A protein surface that mixes oily side chains with charged ones poses a double problem: a binder has to bury the hydrophobic groups without stranding the charges beside them. Here that surface belongs to an archaeal STAS domain-containing protein, where helices and adjoining loops set leucines and valines among acidic and basic residues. The binder is an antibody Fv, and each round mutates the best design so far, the parent. Nothing is measured: every structure is computed, and every outcome comes from comparing predicted interfaces.

Target sequence: MYKLEFLGDNNFYLKVIGNFPPTVAETFKDEFLKKTEDLDSFSVIVDLSNADLVRLSSIDIILDLLKENNKKLTKSAYIIIHNPPLSEELKYVIEEAKSPKRKIVKSLKEAKKWIGIKDVIIHREDSE

Starting antibody: VH: QVQLQQSGPGLVKPSGTLSLTCAVSGASISKGYLWSWVRQSPGRGLEWIGGILNGRIAVYSPSLKSRVTMSVDQPKNQFSLHLTSVTAADTAVYYCARFGDDSGYWGQGTLVTVSS VL: DIQLTQSPSSLSVSVGDRVTITCRASQAIYNFLAWYQQKPGKAPKLLLYAASNLQSGVPSRFSGSGSGTDFTLTISSLQPEDFATYYCQHQSLRRFFGGGTKVEIK

The two are predicted to dock like this:
């Protein structure tokens, strides 16, 4: 399951809850591409604090999405708290996408700092 | 289908390098699977050594990382294990395997003995 | 690193018995757990994946349950061909195994 929130100024917040199976990954890919089709650039906070491991079958879908987004992406931050196996998977994904604009962080505060926003209220942060 | 056929020497001298190759038929090693090596020493269980994801990125067991390398020969559709500085503790049956979300294919196993 | 602890380490059972084997993970792994069967001199064979999904060709007497840290493999009525060693495996990039459970004839 995921929740997507537009934060204004071409910034997005994505929260992933549980695993990210291929069907959910495809649904997210379609929604995000549609919401960003008219934007020249955007930044994303990806909140993985309530996520489990990503299935190997979803890795290819995620890599395709990251490659598609590379031209428009300004910065993204991935929040992982106390999940070494998920952190290992994401390091592989970011490295394979060859994208220095993407960073793993340990808190929302660090994520906001990385993408360059402050004092933004994120309504979907508390989702279970 | 998918078949994994192992080759390599069954005897290695102490301090030497253990080298095994796994030939794959019925699937491409560049697919989104974890092409792995697993060993089983006498009186012990299965130990995952490492794998190559998508034929490109190696991931190794932390306990063996300093002594292990893995490589891919894409034209031959083969992947290989190299374990350096072997001792008697490395005597085991070695398997190659393909791990997916819903699959696990295995080679037949190769007993490798480390002895002078 | 994820540690998988299987119990018991061995079982002495009869044909027709219900067999239950447990696997505990040192931290939550959702349902990313596989079960393998291994007979002497043979490579392991996948029985279940994602904790509860039966692999094609595996008899329905095998079932799996659990999520998070506690997982079980159940054989509802043991058959002669089920005497083997059973391993759980974490289904991540690092494919660590449990210590195994040997199911042997009483």
């Amino acid at each position: 399951m995921y929740k997507l929130e537009f934060l204004g100024d071409n910034n997005f917040y994505l929260k992933v809850i549980g695993n990210f199976p291929p069907t959910v990954a495809e649904t997210f890919k379609d929604e995000f591409l549609k919401k960003t089709e008219d934007l020249d650039s955007f930044s994303v906070i990806v909140d993985l604090s309530n996520a489990d491991l990503v299935r190997l079958s979803s890795i290819d879908i995620i890599l395709d999405l990251l490659k598609e987004n590379n031209k428009k992406l300004t910065k993204s931050a991935y929040i992982i708290i106390h999940n070494p196996p998920l952190s290992e998977e994401l390091k592989y994904v970011i490295e394979e996408a060859k994208s220095p604009k993407r960073k793993i962080v340990k808190s929302l505060k660090e994520a906001k700092k990385w993408i360059g926003i402050k004092d933004v209220i994120i309504h979907r942060e508390d989702s279970e | 289908q998918v078949q994994l056929q192992q080759s390599g020497p069954g005897l290695v001298k102490p301090s030497g390098t253990l080298s095994l190759t796994c030939a794959v038929s019925g699937a491409s090693i560049s697919k989104g699977y974890l092409w792995s090596w697993v060993r089983q020493s006498p009186g012990r269980g299965l130990e995952w050594i490492g794998g190559i994801l998508n034929g490109r990125i190696a991931v190794y067991s932390p306990s063996l990382k300093s002594r292990v390398t893995m490589s891919v020969d894409q034209p031959k559709n083969q992947f290989s294990l190299h374990l350096t500085s072997v001792t008697a503790a490395d005597t085991a049956v070695y398997y190659c395997a393909r791990f997916g979300d819903d699959s696990g294919y295995w080679g037949q196993g190769t007993l490798v003995t480390v002895s002078s | 690193d994820i540690q998988l602890t299987q119990s018991p380490s061995s079982l002495s059972v009869s044909v027709g018995d219900r067999v239950t084997i447990t696997c505990r993970a040192s931290q939550a792994i959702y349902n990313f757990l596989a079960w393998y069967q291994q007979k002497p001199g043979k490579a392991p064979k996948l029985l279940l994946y994602a904790a509860s999904n039966l692999q094609s060709g595996v008899p329905s007497r095998f079932s799996g349950s659990g999520s998070g840290t506690d997982f079980t493999l159940t054989i509802s009525s043991l058959q002669p061909e089920d005497f083997a060693t059973y391993y759980c495996q974490h289904q991540s990039l690092r494919r660590f195994f449990g210590g195994g459970t040997k199911v042997e004839i009483k």

Residues are numbered sequentially along each chain, not by an antibody numbering scheme.

## Round 1: Three loops at once

Heavy-chain L53T/D101L is combined with light-chain R94D. The starting antibody has no reliable docking position, so the old residues have no contacts to report. The variant is predicted to bind more weakly and is dropped. It also lacks a settled pose, leaving no structural explanation.

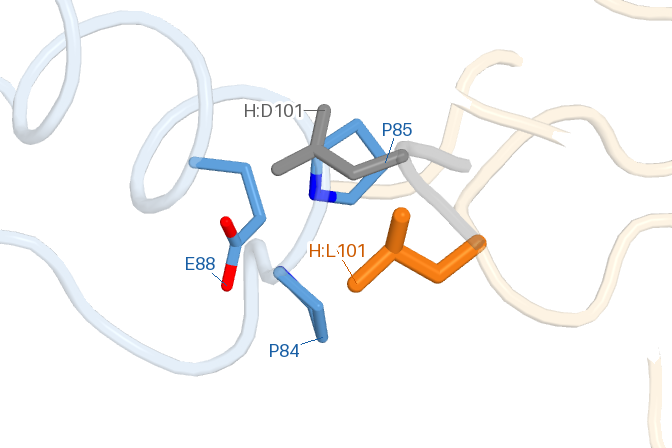
Heavy-chain D101L near target P84, P85 and E88, with the old binder laid onto the new pose; close-ups show the old side chain in gray, the new one in orange and target residues in blue. The close-ups each come from a single predicted structure, whose polar contacts are dashed; only those that persist from model to model count as bonds in the text.

## Round 2: Small polar side chains

Heavy-chain N54D/I57S/D101S changes CDR-H2 and CDR-H3, again at residues with no known partners. It comes out behind in the prediction, and the parent stays. Docking remains uncertain, and the three effects cannot be separated.

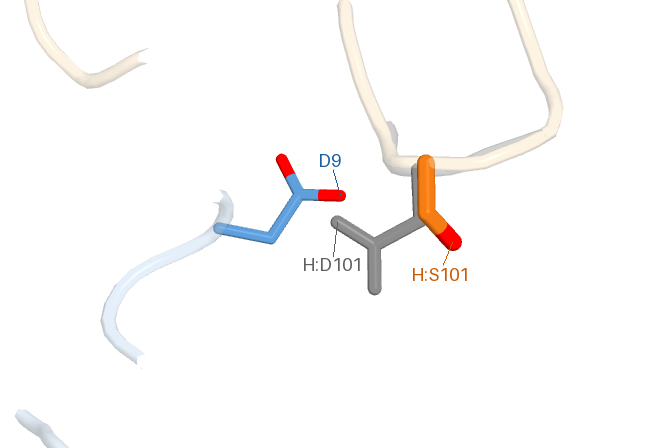
Heavy-chain D101S near target D9, with the old binder laid onto the new pose.

## Round 3: Glutamine to leucine

Light-chain Q91L replaces a polar CDR-L3 residue whose contacts are likewise unknown. Predicted binding is essentially unchanged, so the mutation is not kept. The antibody still finds no dependable pose.

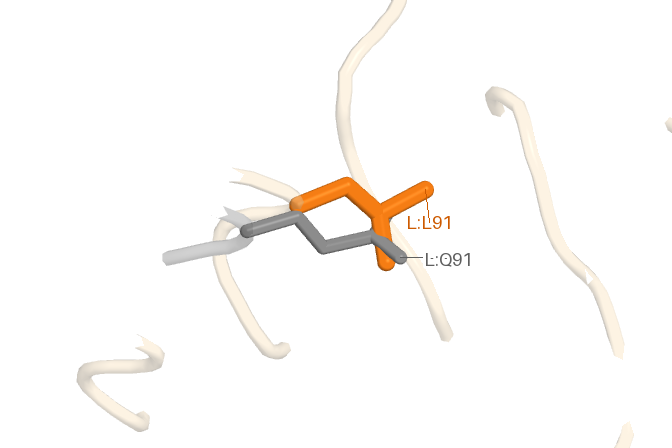
Light-chain Q91L, with no target residue close enough to draw.

## Round 4: An acid and a ring

Light-chain N31D/S92F replaces two small polar residues, neither with an established contact. This design is predicted to bind far more tightly and becomes the parent.

A well-defined pose now appears. Light-chain D31 forms a salt bridge with target R55, while light-chain F92 nestles against target L53, V54, I59, L86 and E89. A phenyl ring can cover this mostly hydrophobic patch as serine cannot, and a nearby charge pair may help orient it. Both are plausible contributors, but neither is tested alone.

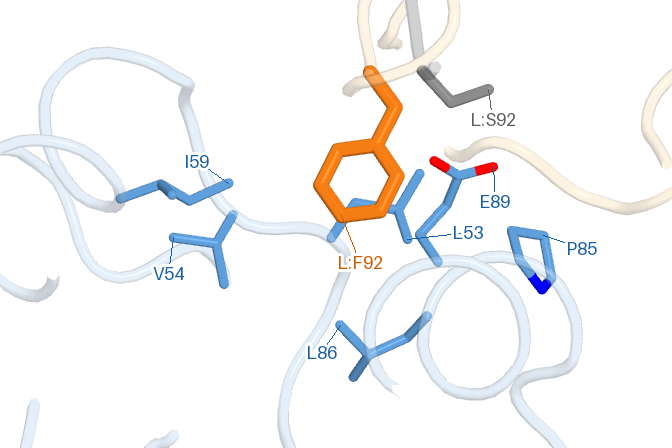
Light-chain S92F among target L53, V54, I59, P85, L86 and E89.

## Round 5: Two phenylalanines

Light-chain F32Y/F92D alters both the F32 ring, which rests on target L53, V54 and R55, and the newly added F92. The variant falls far behind in the prediction and is discarded.

The defined pose is gone. Aspartate would put a charge into a hydrophobic patch, close to the like-charged target E89. That looks more disruptive than tyrosine's added hydroxyl, although either mutation could contribute.

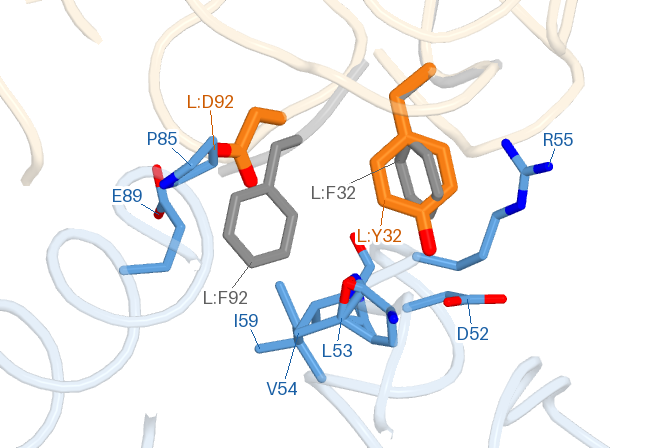
Light-chain F32Y/F92D with target D52, L53, V54, R55, I59, P85 and E89.

## Round 6: Arginine in CDR-H1

Heavy-chain Y33R replaces a tyrosine that only grazes target L56. The prediction puts it about level with the parent, which is retained.

Heavy-chain R33 makes a backbone hydrogen bond to target D60. However, heavy-chain G32 loses its own bond to that residue, heavy-chain K31 loses its salt bridge with target D64, and light-chain Q27 leaves target P84. Gains and losses seem to cancel.

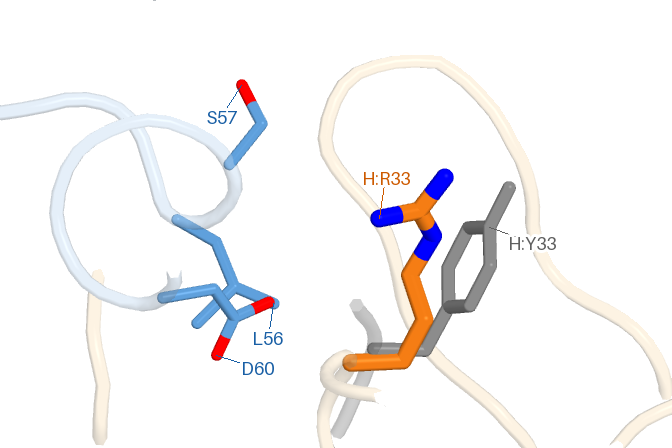
Heavy-chain Y33R beside target L56, S57 and D60.

## Round 7: Glutamate and proline

Heavy-chain D101E is paired with light-chain R94P. The aspartate lies against target R55 and hydrogen-bonds to the backbone of target L56 and S57, as well as the S57 side chain. The arginine packs against target E89 and forms a salt bridge with it. Predicted binding is much weaker, and neither mutation is kept.

No reliable pose survives. Glutamate preserves the charge but may overshoot a precise hydrogen-bonding site, while proline removes a positive charge and constrains the loop. Either could explain the loss.

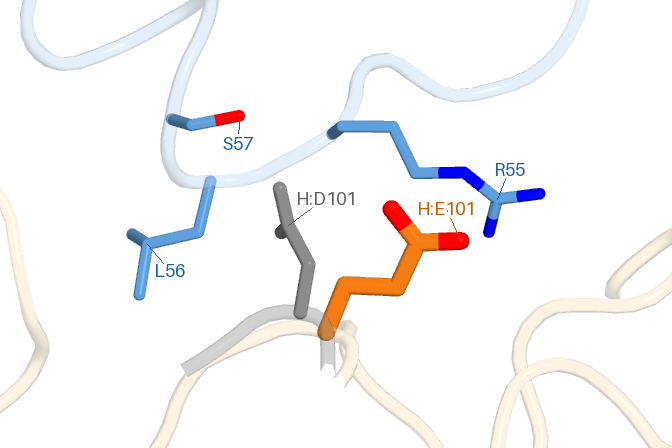
Heavy-chain D101E with target R55, L56 and S57, the variant laid onto the parent's pose.

## Round 8: Across the light-chain loops

In light-chain I29F/A50K/R94G, the isoleucine being replaced brushes target L53 and P85, the alanine brushes target R55, and the arginine pairs with target E89. The combination is predicted to bind far more weakly, so the parent stands.

Docking again becomes uncertain. Glycine cannot supply the salt bridge, lysine may repel target R55, and phenylalanine may crowd its loop. Light-chain R94 is replaced in both this round and the previous one, which suggests it matters without isolating its effect.

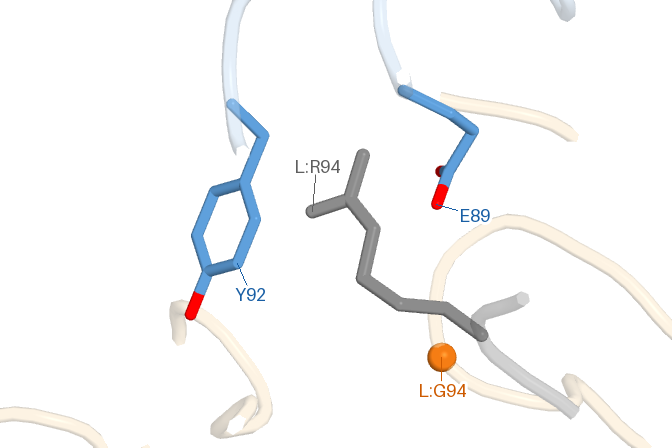
Light-chain R94G with target E89 and Y92, the variant laid onto the parent's pose.

## Round 9: The CDR-L1 aromatics

Light-chain Y30N/F32Y changes two neighboring rings. Y30 lies against target D52 and L53 and hydrogen-bonds to target N83, while F32 covers target L53, V54 and R55. The pair comes out behind in the prediction and is set aside.

Light-chain N30 keeps only target L53, and light-chain Y32 loses target V54. Light-chain Q27 and F92 slip off target P85 and L53, respectively, though heavy-chain L53 gains target L56. Thinner coverage of the target loop probably accounts for the decline. Since the pose survives with F32Y, F92D becomes the likelier cause of the collapse in round 5.

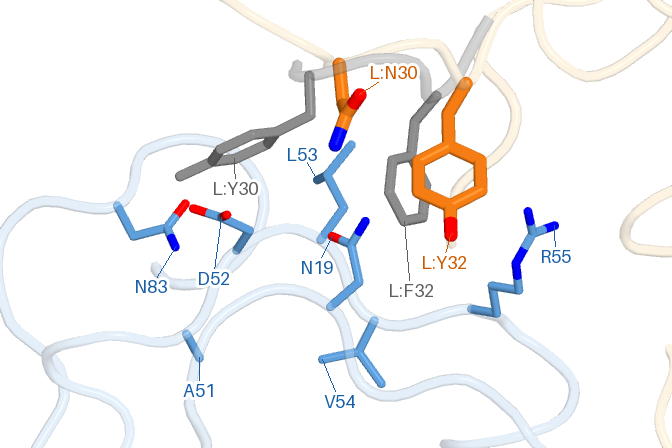
Light-chain Y30N/F32Y with target N19, A51, D52, L53, V54, R55 and N83.

## Round 10: Glycines in and out

Heavy-chain G32V/F99G accompanies light-chain F92G. In the parent, heavy-chain G32 makes a backbone hydrogen bond to target D60, heavy-chain F99 skims target L56, and light-chain F92 fills the hydrophobic patch. The prediction places this variant far behind, and it goes no further.

It has no settled pose. Losing the light-chain ring is a likely cause, consistent with round 5, but valine could also distort CDR-H1, and the second new glycine could loosen CDR-H3.

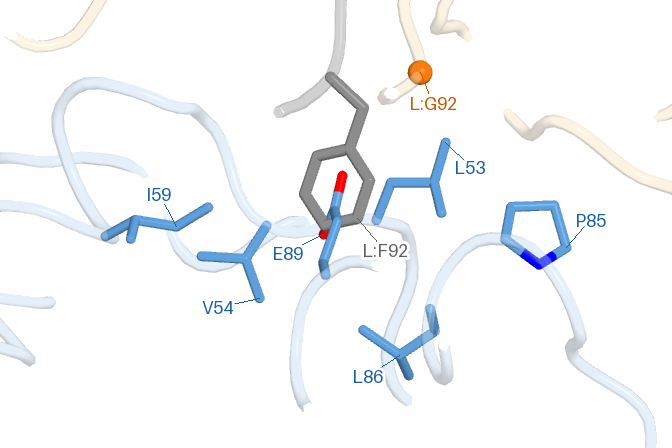
Light-chain F92G among target L53, V54, I59, P85, L86 and E89.

## Round 11: Leucine to glycine

Heavy-chain L53G removes a side chain that sits against target L63. On its own, this mutation is predicted to make binding much weaker, and the leucine stays.

The glycine makes no lasting contact. Heavy-chain I57 picks up target Y92 and E96, but heavy-chain R56 and Y60 lose hydrogen bonds to target L63 and Y92, respectively, and heavy-chain K65 loses its salt bridge with target E96. The leucine appears both to supply hydrophobic contact and to position the surrounding loop.

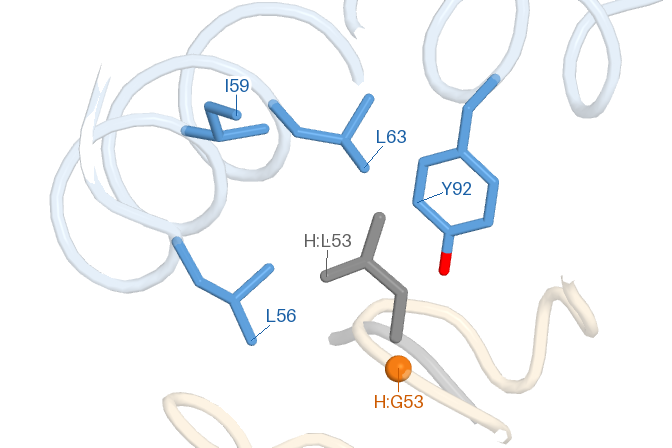
Heavy-chain L53G with target L56, I59, L63 and Y92.

## Round 12: Moving a branch

Heavy-chain I57L swaps an isoleucine touching target L63 for its isomer. The variant comes out ahead in the prediction and takes over as parent.

Heavy-chain L57 keeps target L63 and also reaches target V93. Heavy-chain L34 now meets target L56, and heavy-chain L53 gains target L56 and I59, while light-chain L93 gives up target I59. Size and hydrophobicity are unchanged, so the benefit probably comes from shape: branching farther from the backbone may let the loop sit more snugly against the helices.

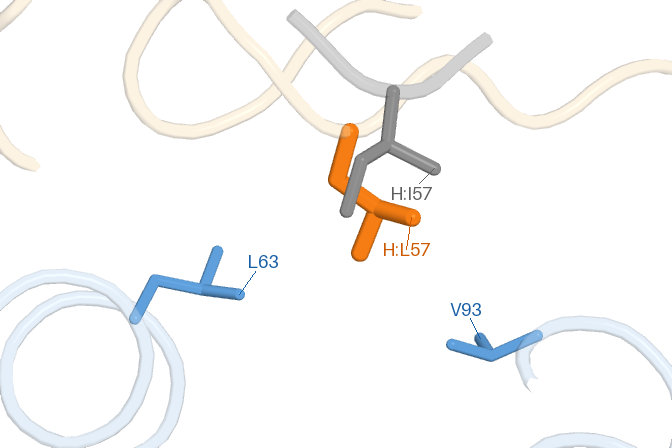
Heavy-chain I57L beside target L63 and V93.

## Round 13: Two shorter side chains

Heavy-chain Y60N is joined by light-chain L93V. The tyrosine makes a backbone hydrogen bond to target Y92, and the leucine leans on target E89. Much weaker binding is predicted, so both are rejected.

Both replacements preserve those contacts, and the changes lie elsewhere. Heavy-chain L34, L53 and L57 lose target L56, I59 and L63, respectively, while heavy-chain N54 and L57 pick up target D60 and E96. The larger original residues may support the hydrophobic packing indirectly, though which matters more is unresolved.

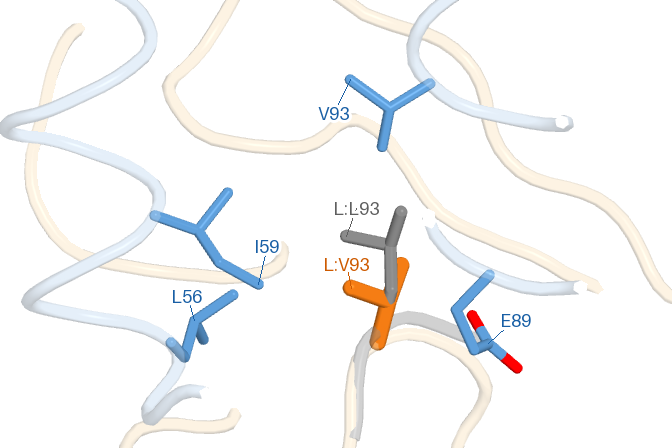
Light-chain L93V with target L56, I59, E89 and V93.

## Round 14: Histidine to leucine

Light-chain H90L replaces a histidine in only glancing contact with target L53. The variant is predicted to bind far more weakly and is not carried forward.

The leucine has no consistent target contact. Light-chain L93 gains a backbone hydrogen bond to target E89, but light-chain F92 loses target V54 and I59, and light-chain Q27 loses target P84. The histidine probably shapes CDR-L3 so that the phenylalanine sits properly.

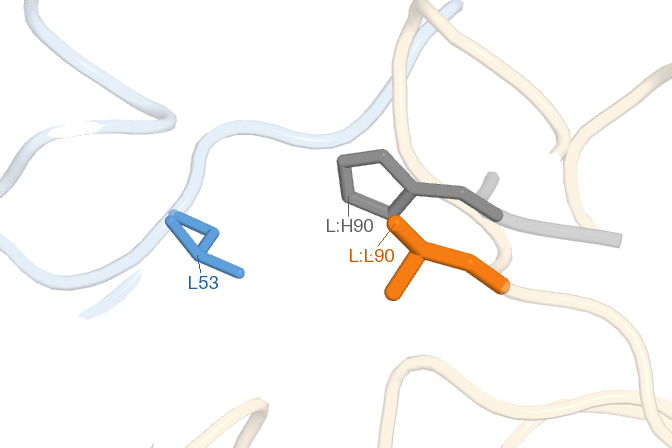
Light-chain H90L near target L53.

## Round 15: Three hydrophobic substitutions

Heavy-chain G55F/G104A is combined with light-chain Q91L, all at positions without persistent target contacts. The design is predicted to bind more tightly, and all three mutations are kept.

None of the new residues holds a contact either. Heavy-chain N54 gains packing against target D60, and the salt bridge between light-chain D31 and target R55 disappears. These contacts do not explain the improvement. Replacing glycines might stiffen the loops, but no mutation can be credited individually, and the neutral result for Q91L in round 3 comes from a different parent.

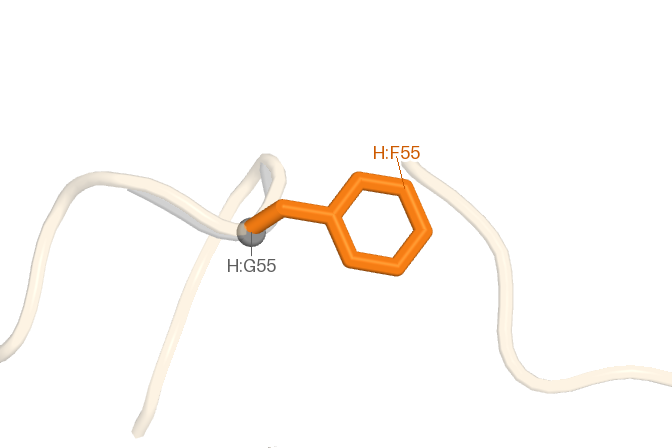
Heavy-chain G55F, with no target residue close enough to draw.

## What the target wants

The best design carries heavy-chain G55F/I57L/G104A and light-chain N31D/Q91L/S92F. It has a well-defined modelled interface and is predicted to bind far more tightly than the start.

Final antibody: VH: QVQLQQSGPGLVKPSGTLSLTCAVSGASISKGYLWSWVRQSPGRGLEWIGGILNFRLAVYSPSLKSRVTMSVDQPKNQFSLHLTSVTAADTAVYYCARFGDDSAYWGQGTLVTVSS VL: DIQLTQSPSSLSVSVGDRVTITCRASQAIYDFLAWYQQKPGKAPKLLLYAASNLQSGVPSRFSGSGSGTDFTLTISSLQPEDFATYYCQHLFLRRFFGGGTKVEIK

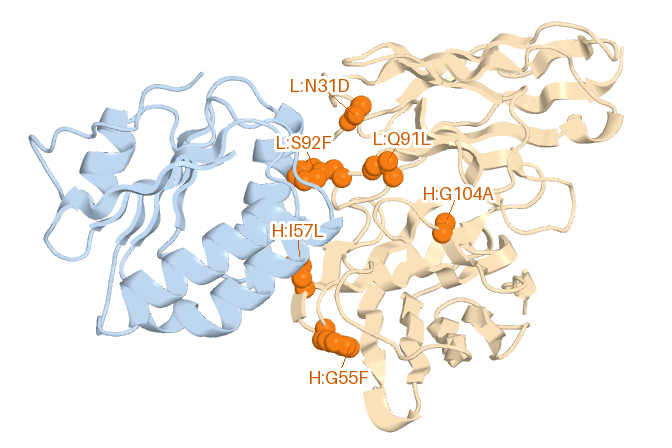
The final complex, with the target in pale blue, the antibody in pale orange and side chains that differ from the start as orange spheres.

The predictions favor two adjoining hydrophobic contacts. One is aromatic: light-chain F92 covers the patch around target L53, V54, I59 and L86, with light-chain Y30 and F32 along the neighboring loop. The other is aliphatic: heavy-chain L34, L53 and L57 together cover target L56, I59, L63 and V93. Single mutations support leucine at both heavy-chain 53 and 57.

Around these, the modelled interface matches polar groups. Heavy-chain K31 and R56 pair with target D64, heavy-chain K65 with target E96, and light-chain R94 with target E89. Heavy-chain N54 hydrogen-bonds to target D60 and D64, and the short carboxylate of heavy-chain D101 meets target L56 and S57. The evidence for keeping these is less direct, since none is mutated alone, and the salt bridge to target R55 appears dispensable.

The predictions argue against shrinking the central hydrophobic side chains or putting an acid at light-chain 92. They also favor keeping light-chain H90, and more tentatively heavy-chain Y60 and light-chain L93, whose value seems to lie in holding their neighbors against the target.